Designing a minibinder against a Jeotgalibaca N-acetyltransferase domain

The target is an N-acetyltransferase domain-containing protein from Jeotgalibaca, or possibly one domain of it: MVDLVNISQENIDACLALAPQVWQEKYSKSVAEHLSRAYIEPETLIPLAVQLNKTIIGFLIFRFEKNNNRIRIVDIFIDQWMQEKGYGRQTLISFLELAENFENYDKIYSLVDMGNLEARKTFEAAGFMRGIVDIDNRLNEMIFILR

The starting binder has 69 residues: SREERIIRGQKASYDAVGVAAYIEDVPMAERVYAQFKEEFGEDSESKKEALAKLEALIKLLKERLAARQ

Predicted starting complex, target first:
Amino acid sequence: MVDLVNISQENIDACLALAPQVWQEKYSKSVAEHLSRAYIEPETLIPLAVQLNKTIIGFLIFRFEKNNNRIRIVDIFIDQWMQEKGYGRQTLISFLELAENFENYDKIYSLVDMGNLEARKTFEAAGFMRGIVDIDNRLNEMIFILR
Amino acid sequence: SREERIIRGQKASYDAVGVAAYIEDVPMAERVYAQFKEEFGEDSESKKEALAKLEALIKLLKERLAARQ
């Protein structure tokens, strides 16, 4: 099982060294960009590192959307050398377990580019369902109902 | 293009200061700011805006650190 850990001085170099495969870069922003944005809204936009046996293998960033009682997974990826081993699914499962501690939220969702079939399969394998399909913006909503 | 390279450089510098701010490394943030200021010179309104954004981020970092004292 992977762990979700805070990002700090101790693991920042490993986080910055994470690299999705080149063809996956079009679906994800860099760790540095995510961290700069999280710094501006530190109570609502929360970045986490994915850790396996003390090794940083991935990244997940989520946002509390309190006005709508929902949580958005803004981005998630596993380092290119650790992909296709189920760690994406395990990361989502670990996040769902963490989310049990969050009060007053009805669902967790993510917006996934329709061309990103591997992300869709990963969300489905973790128990997310496909919600609204936004054809104009090429997005699948992946949702998990909290109760 | 040259414009695209300039924009990418400005974004990269902002994100590097943001990383420094996130991990609370003031010397790193100030080094990135100094390097950006020196390398790109003062040659456009876009450069002035990018510098102001970096300065604002460093100020926010210092204010947040001081507030915990």

The site on the target comprises helical residues Ile12, Leu16, Ala32, Glu33, Leu35, Ser36, Ala38, Tyr39 and Ile40, strand residue Pro47, and loop residues Ile7, Ser8, Gln9 and Pro42. The binder meets it with its first and third helices. All structures and outcomes here are computed, with nothing measured in a laboratory.

Every replacement is made in the binder, and each design is built on and compared with the current lead, initially the starting sequence.

What does E55K do, reversing a third-helix charge that has no steady target contact?

Prediction: The replacement is harmless but brings no gain, so the lead stays. Lys55 also lacks a target partner, which probably explains the indifference.

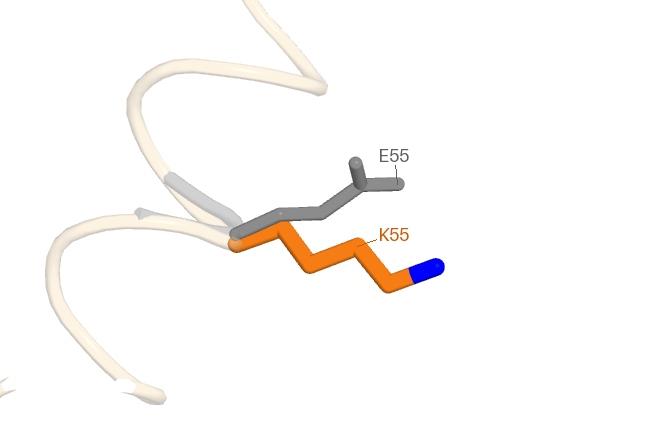
E55K, with no target residue near enough to draw; close-ups show old side chains in gray, new ones in orange and target residues in blue. Only one of the repeated predictions is pictured each time, with dashes for its possible hydrogen bonds; the text follows the consensus of the predictions, so the two can differ.

Binder Tyr14 rests on target Ser36, Tyr22 on target Ile7, Leu35, Tyr39 and Pro47, Ile23 on target Ser8, Gln9 and Ile12, and Leu60 on target Tyr39. What happens with Y14L, Y22R, I23V and L60K together?

Prediction: The design scores far below the lead, with no reliable placement on the target. Charges probably suit these nonpolar contacts poorly, though no replacement can be singled out.

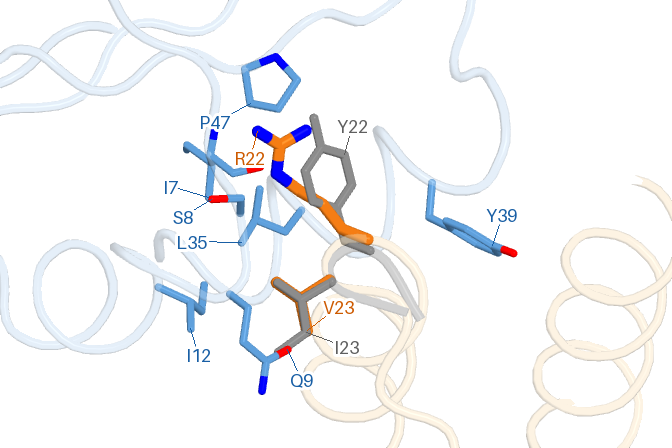
Y22R and I23V overlaid on the lead's pose, near target Ile7, Ile12, Leu35 and Tyr39.

Binder Lys11 forms a salt bridge with target Glu33, while Val19 nestles among target Ile12, Leu16, Ala32 and Leu35. How do K11R and V19A fare alongside Y22W and L60M, at the contacts just described?

Prediction: The modelled interface deteriorates sharply, and the binding position becomes uncertain. Alanine may leave a cavity and tryptophan may crowd its neighbours, but their effects cannot be separated.

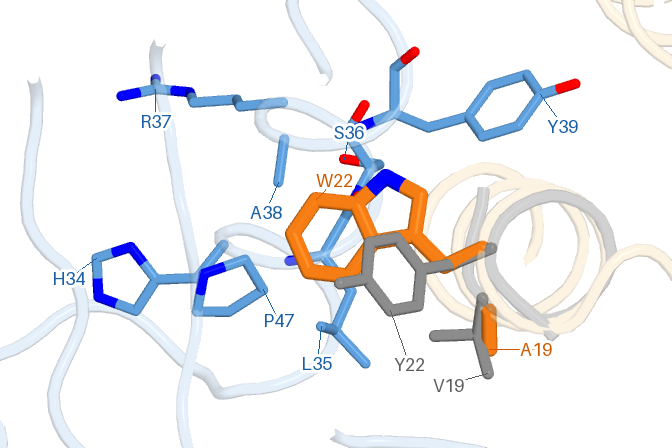
Y22W and V19A overlaid on the lead's pose, near target Leu35, Tyr39 and Pro47.

Binder Ala21 touches target Tyr39, whereas binder Val32, Gln35 and Glu45 have no steady target contacts. What comes of A21G, V32I, Q35R and E45P?

Prediction: The set is very harmful, yielding no convincing complex. Glycine and proline can both destabilize helices, so the binder's fold may suffer.

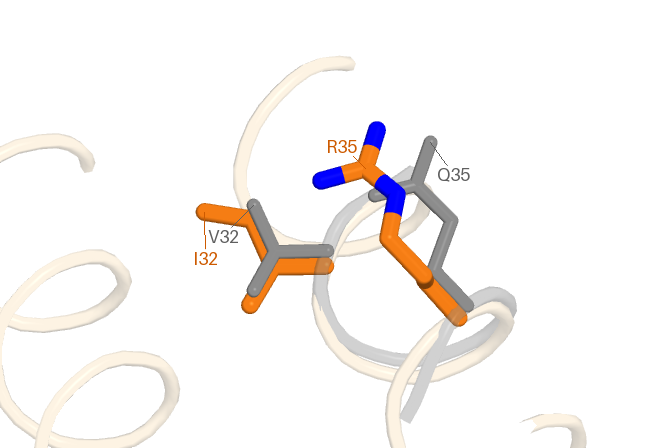
Q35R and V32I overlaid on the lead's pose, with no target residue in range.

Binder Lys47, in the third helix, has no regular target partner. What is the effect of K47A?

Prediction: The design scores below the lead. Ala47 has no partner either, so the contacts do not explain the loss.

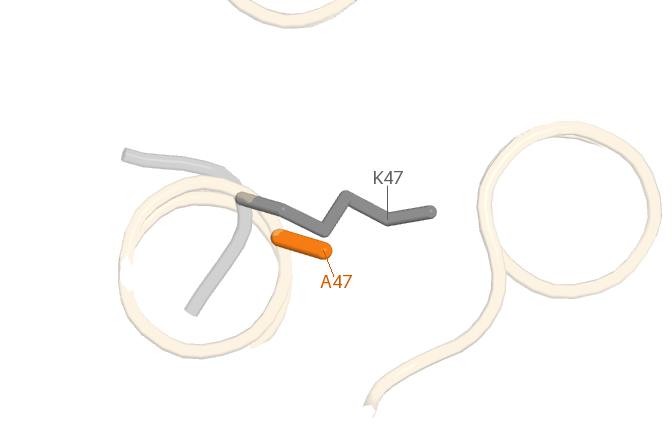
K47A, with no target residue close enough to show.

Binder Tyr33, in the second helix, likewise makes no steady target contact. What about Y33L?

Prediction: The replacement is helpful, and this design becomes the current lead. Leu33 gains no target contact. It might fit better between the binder's helices, but that is conjecture.

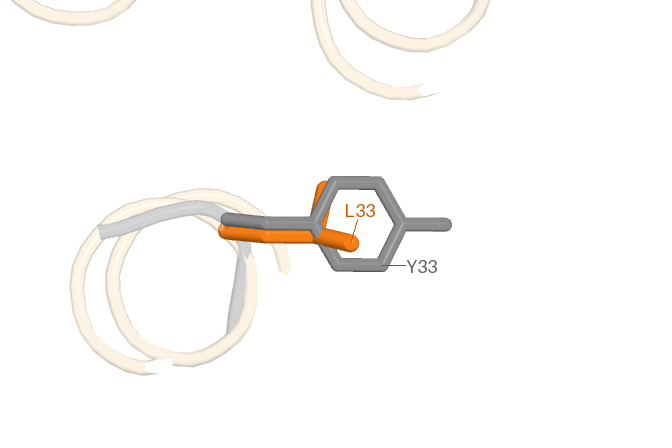
Y33L, with no target residue within drawing distance.

Binder Ile7, Val32, Ala34 and Leu54 span all three helices, and none consistently touches the target. How does a design with I7L, V32I, A34E and L54I compare?

Prediction: Predicted affinity increases, and all four are carried forward in the new lead. None gains a steady target contact, and binder Tyr22 loses one with target Ala38. The benefit may arise within the binder and cannot be credited to any one replacement.

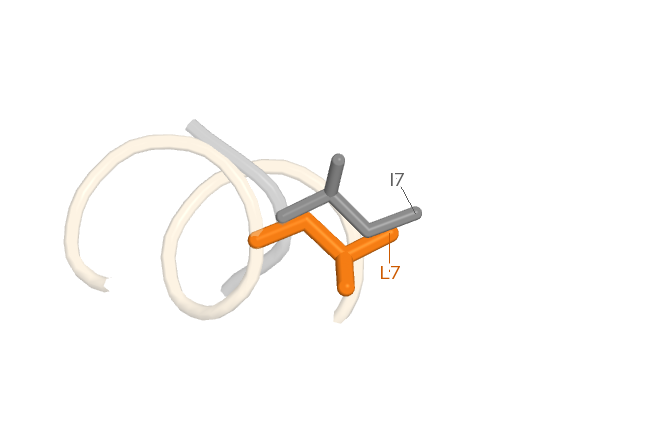
I7L, with no target residue near enough to appear.

Binder Tyr14 meets target Ser36, Ala21 and Tyr22 both meet target Tyr39, and loop residue Glu24 has no steady partner. What follows from Y14K, A21V, Y22F and E24D?

Prediction: The effect is strongly negative, and no dependable pose emerges. Losing the ring at 14, adding bulk at 21 or removing the hydroxyl at 22 could each contribute.

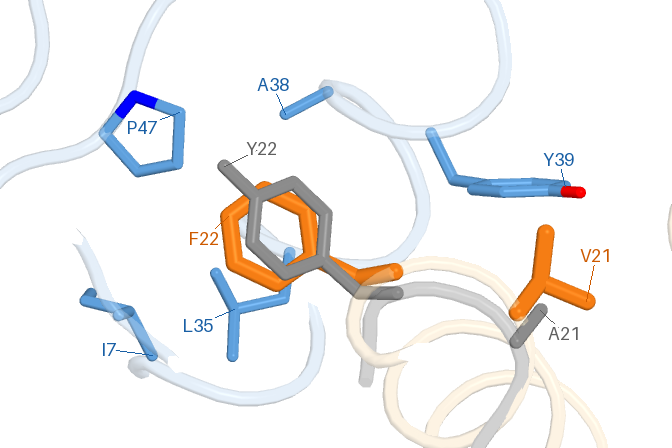
Y22F and A21V overlaid on the lead's pose, near target Ile7, Leu35, Tyr39 and Pro47.

Binder Gly18, in the first helix, only grazes target Leu35, Ser36 and Tyr39. What does G18R do?

Prediction: The design falls far below the current lead. The binder docks differently, with Arg18 against target Val5 and hydrogen-bonded to Asn6 and the Leu4 backbone. The original arrangement probably has no room for so long a side chain.

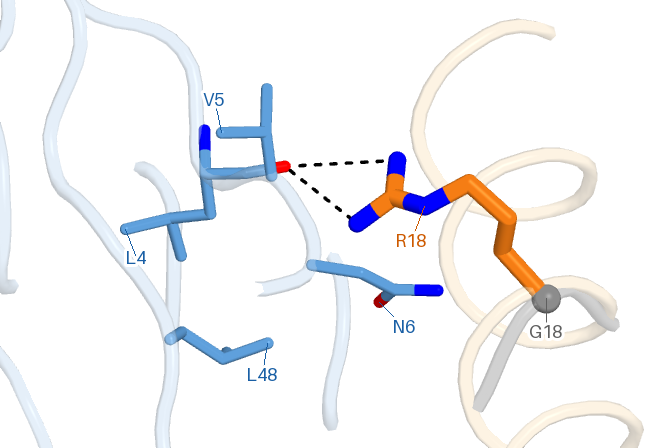
G18R near target Leu4, Val5 and Asn6, with the old binder overlaid on this design's pose.

Binder Asp15 lies against target Ala32 and the similarly charged Glu33, and hydrogen-bonds to target Ser36. How does D15A fare?

Prediction: The replacement is very harmful, leaving the binder without a clear placement. Alanine removes the like charge but cannot make the side-chain hydrogen bond, which seems to matter more.

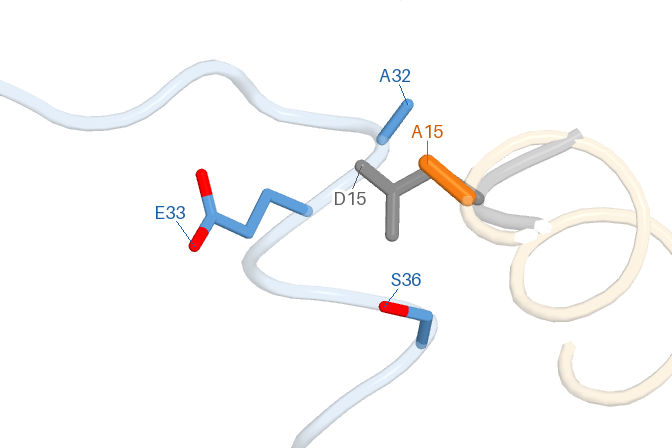
D15A overlaid on the lead's pose, near target Ala32, Glu33 and Ser36.

Binder Leu60 leans on target Tyr39 from the third helix. What does L60M do alone?

Prediction: The design scores about level with the lead and is not kept. Flexible, nonpolar Met60 holds target Tyr39 and reaches Ile40, and binder Leu61 gains a backbone hydrogen bond to Tyr39. These additions bring no evident advantage.

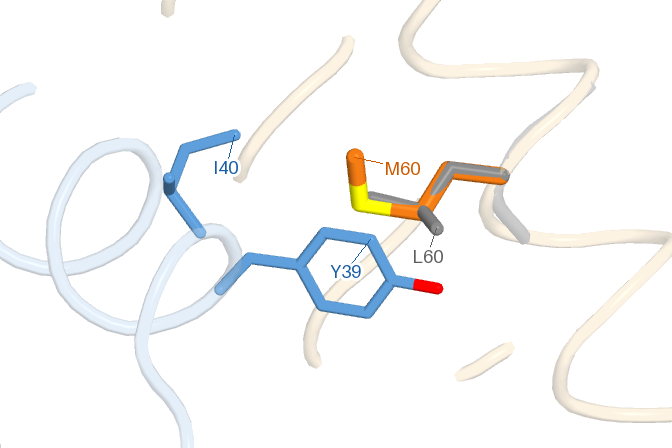
L60M beside target Tyr39 and Ile40.

What if binder Asp15, with its contacts to target Ala32, Glu33 and Ser36, takes the replacement D15Q?

Prediction: Predicted affinity decreases. Gln15 still touches target Ala32 and Glu33 but loses the Ser36 hydrogen bond, and a new bond from binder Arg64 to the target's Ile40 backbone does not compensate. Aspartate's shorter reach probably suits the serine better.

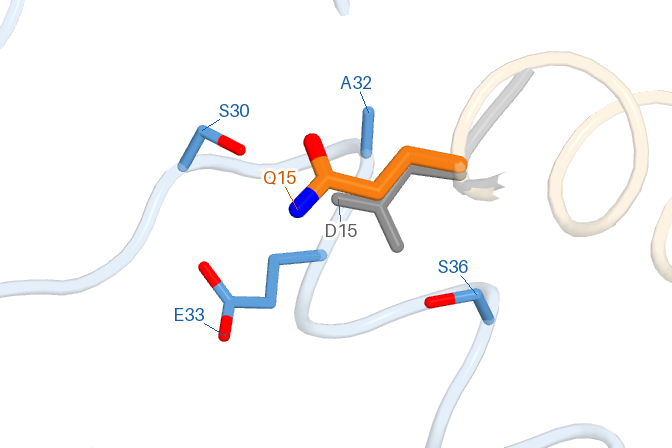
D15Q near target Ala32, Glu33 and Ser36.

Binder Asp15 and Gly18 lie by target Ser36, Tyr22 by target Leu35 and Tyr39, and Ile23 by target Ile12. What results from D15L, G18Q, Y22R and I23V?

Prediction: The effect is negative, and the pose changes. Leu15 now meets target Leu4, Leu48 and Leu98, while Gln18 hydrogen-bonds to target Asn6. Arg22 touches target Ile46, and Val23 touches target Glu43 and Phe64. Together the replacements probably spoil the match to the original site.

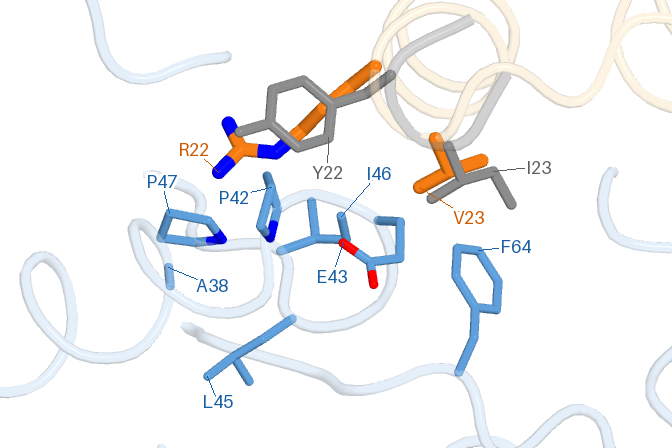
Y22R and I23V near target Glu43, Ile46 and Phe64, with the old binder overlaid on this design's pose.

Binder Val19 sits among target Ile12, Leu16, Ala32 and Leu35. What does one more carbon, in V19I, do?

Prediction: The modelled interface deteriorates greatly. Ile19 loses target Leu35 while keeping the other contacts. Binder Arg64 stops packing against target Tyr39, though it gains a hydrogen bond to the Ile40 backbone. The pocket seems sized for valine, so extra bulk may nudge the binder out of place.

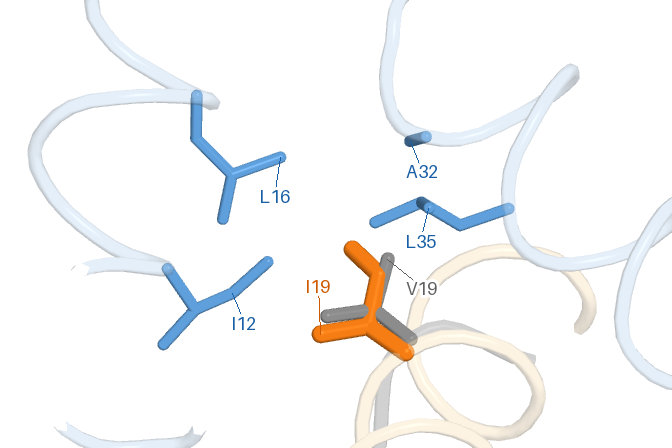
V19I among target Ile12, Leu16, Ala32 and Leu35.

Where binder Leu60 meets target Tyr39, how does its isomer compare, in L60I?

Prediction: The replacement is harmful, although Ile60 still touches Tyr39. Unlike leucine and methionine, isoleucine branches next to the backbone, which may suit this helical position less well.

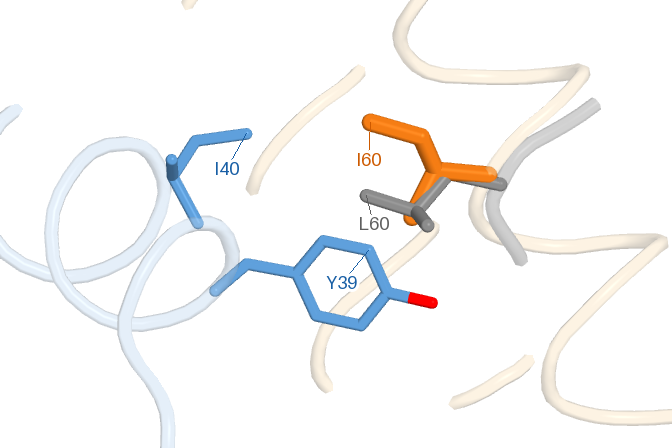
L60I beside target Tyr39 and Ile40.

Binder Ala21 presents its methyl group to target Tyr39. What happens with A21P?

Prediction: The design scores far below the lead and finds no well-defined position. Proline lacks the backbone hydrogen that a helix uses for bonding, and may distort the main contact helix.

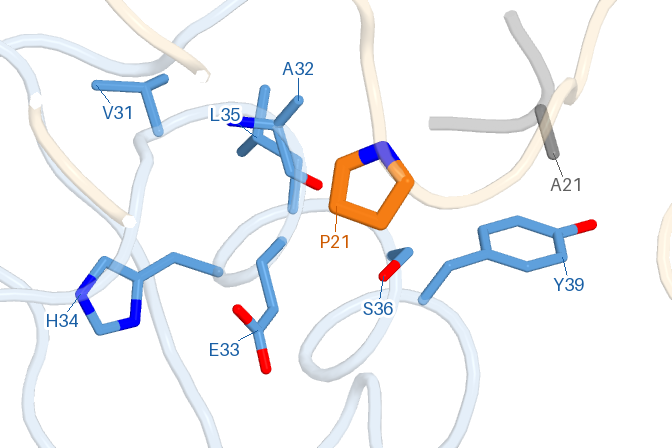
A21P overlaid on the lead's pose, near target Leu35, Ser36 and Tyr39.

At binder Gly18, which brushes target Leu35, Ser36 and Tyr39, what is the effect of G18V?

Prediction: The effect is strongly negative. The binder relocates, putting Val18 against target Phe102. Every design that adds a side chain here changes pose, suggesting that glycine lets the helices approach closely.

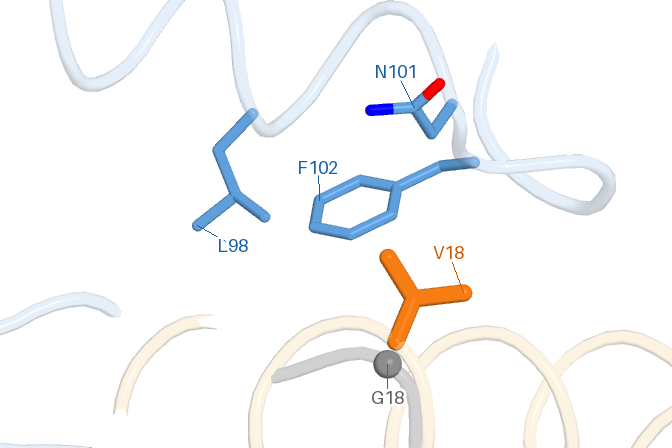
G18V near target Leu98, Asn101 and Phe102, with the old binder overlaid on this design's pose.

The best design carries Y33L together with I7L, V32I, A34E and L54I: SREERILRGQKASYDAVGVAAYIEDVPMAERILEQFKEEFGEDSESKKEALAKIEALIKLLKERLAARQ

It has a confidently modelled interface and scores far above the start, although none of its replacements steadily touches the target.

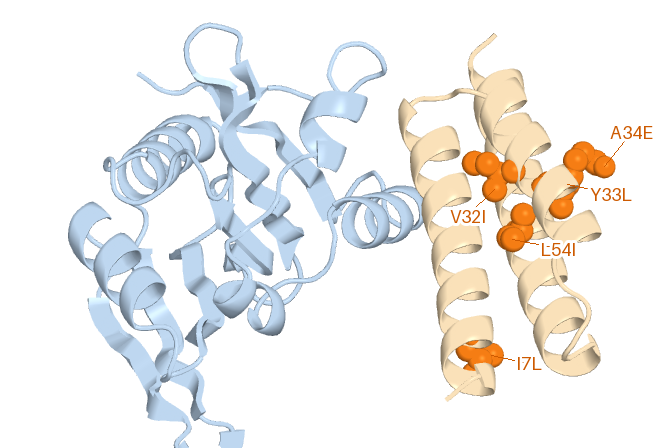
The final complex, with the target pale blue, the binder pale orange and side chains that differ from the start as orange spheres.

What does this target want from a binder? The predictions favor a closely fitting first helix: Val19 in the nonpolar pocket of target Ile12, Leu16, Ala32 and Leu35, Gly18 at the close approach, and Asp15 hydrogen-bonded to target Ser36. Binder Ala21, Tyr22, Leu57, Leu60, Leu61 and Arg64 surround target Tyr39, with leucine or methionine preferred at 60. The Lys11 salt bridge and the packing of Tyr14, Tyr22 and Ile23 also persist, though these residues are only ever replaced in groups.

The predictions argue against added bulk at binder positions 18 and 19, loss of the hydrogen bond at 15, proline at 21 and isoleucine at 60. They favor preserving this contact face and seeking gains in the residues behind it.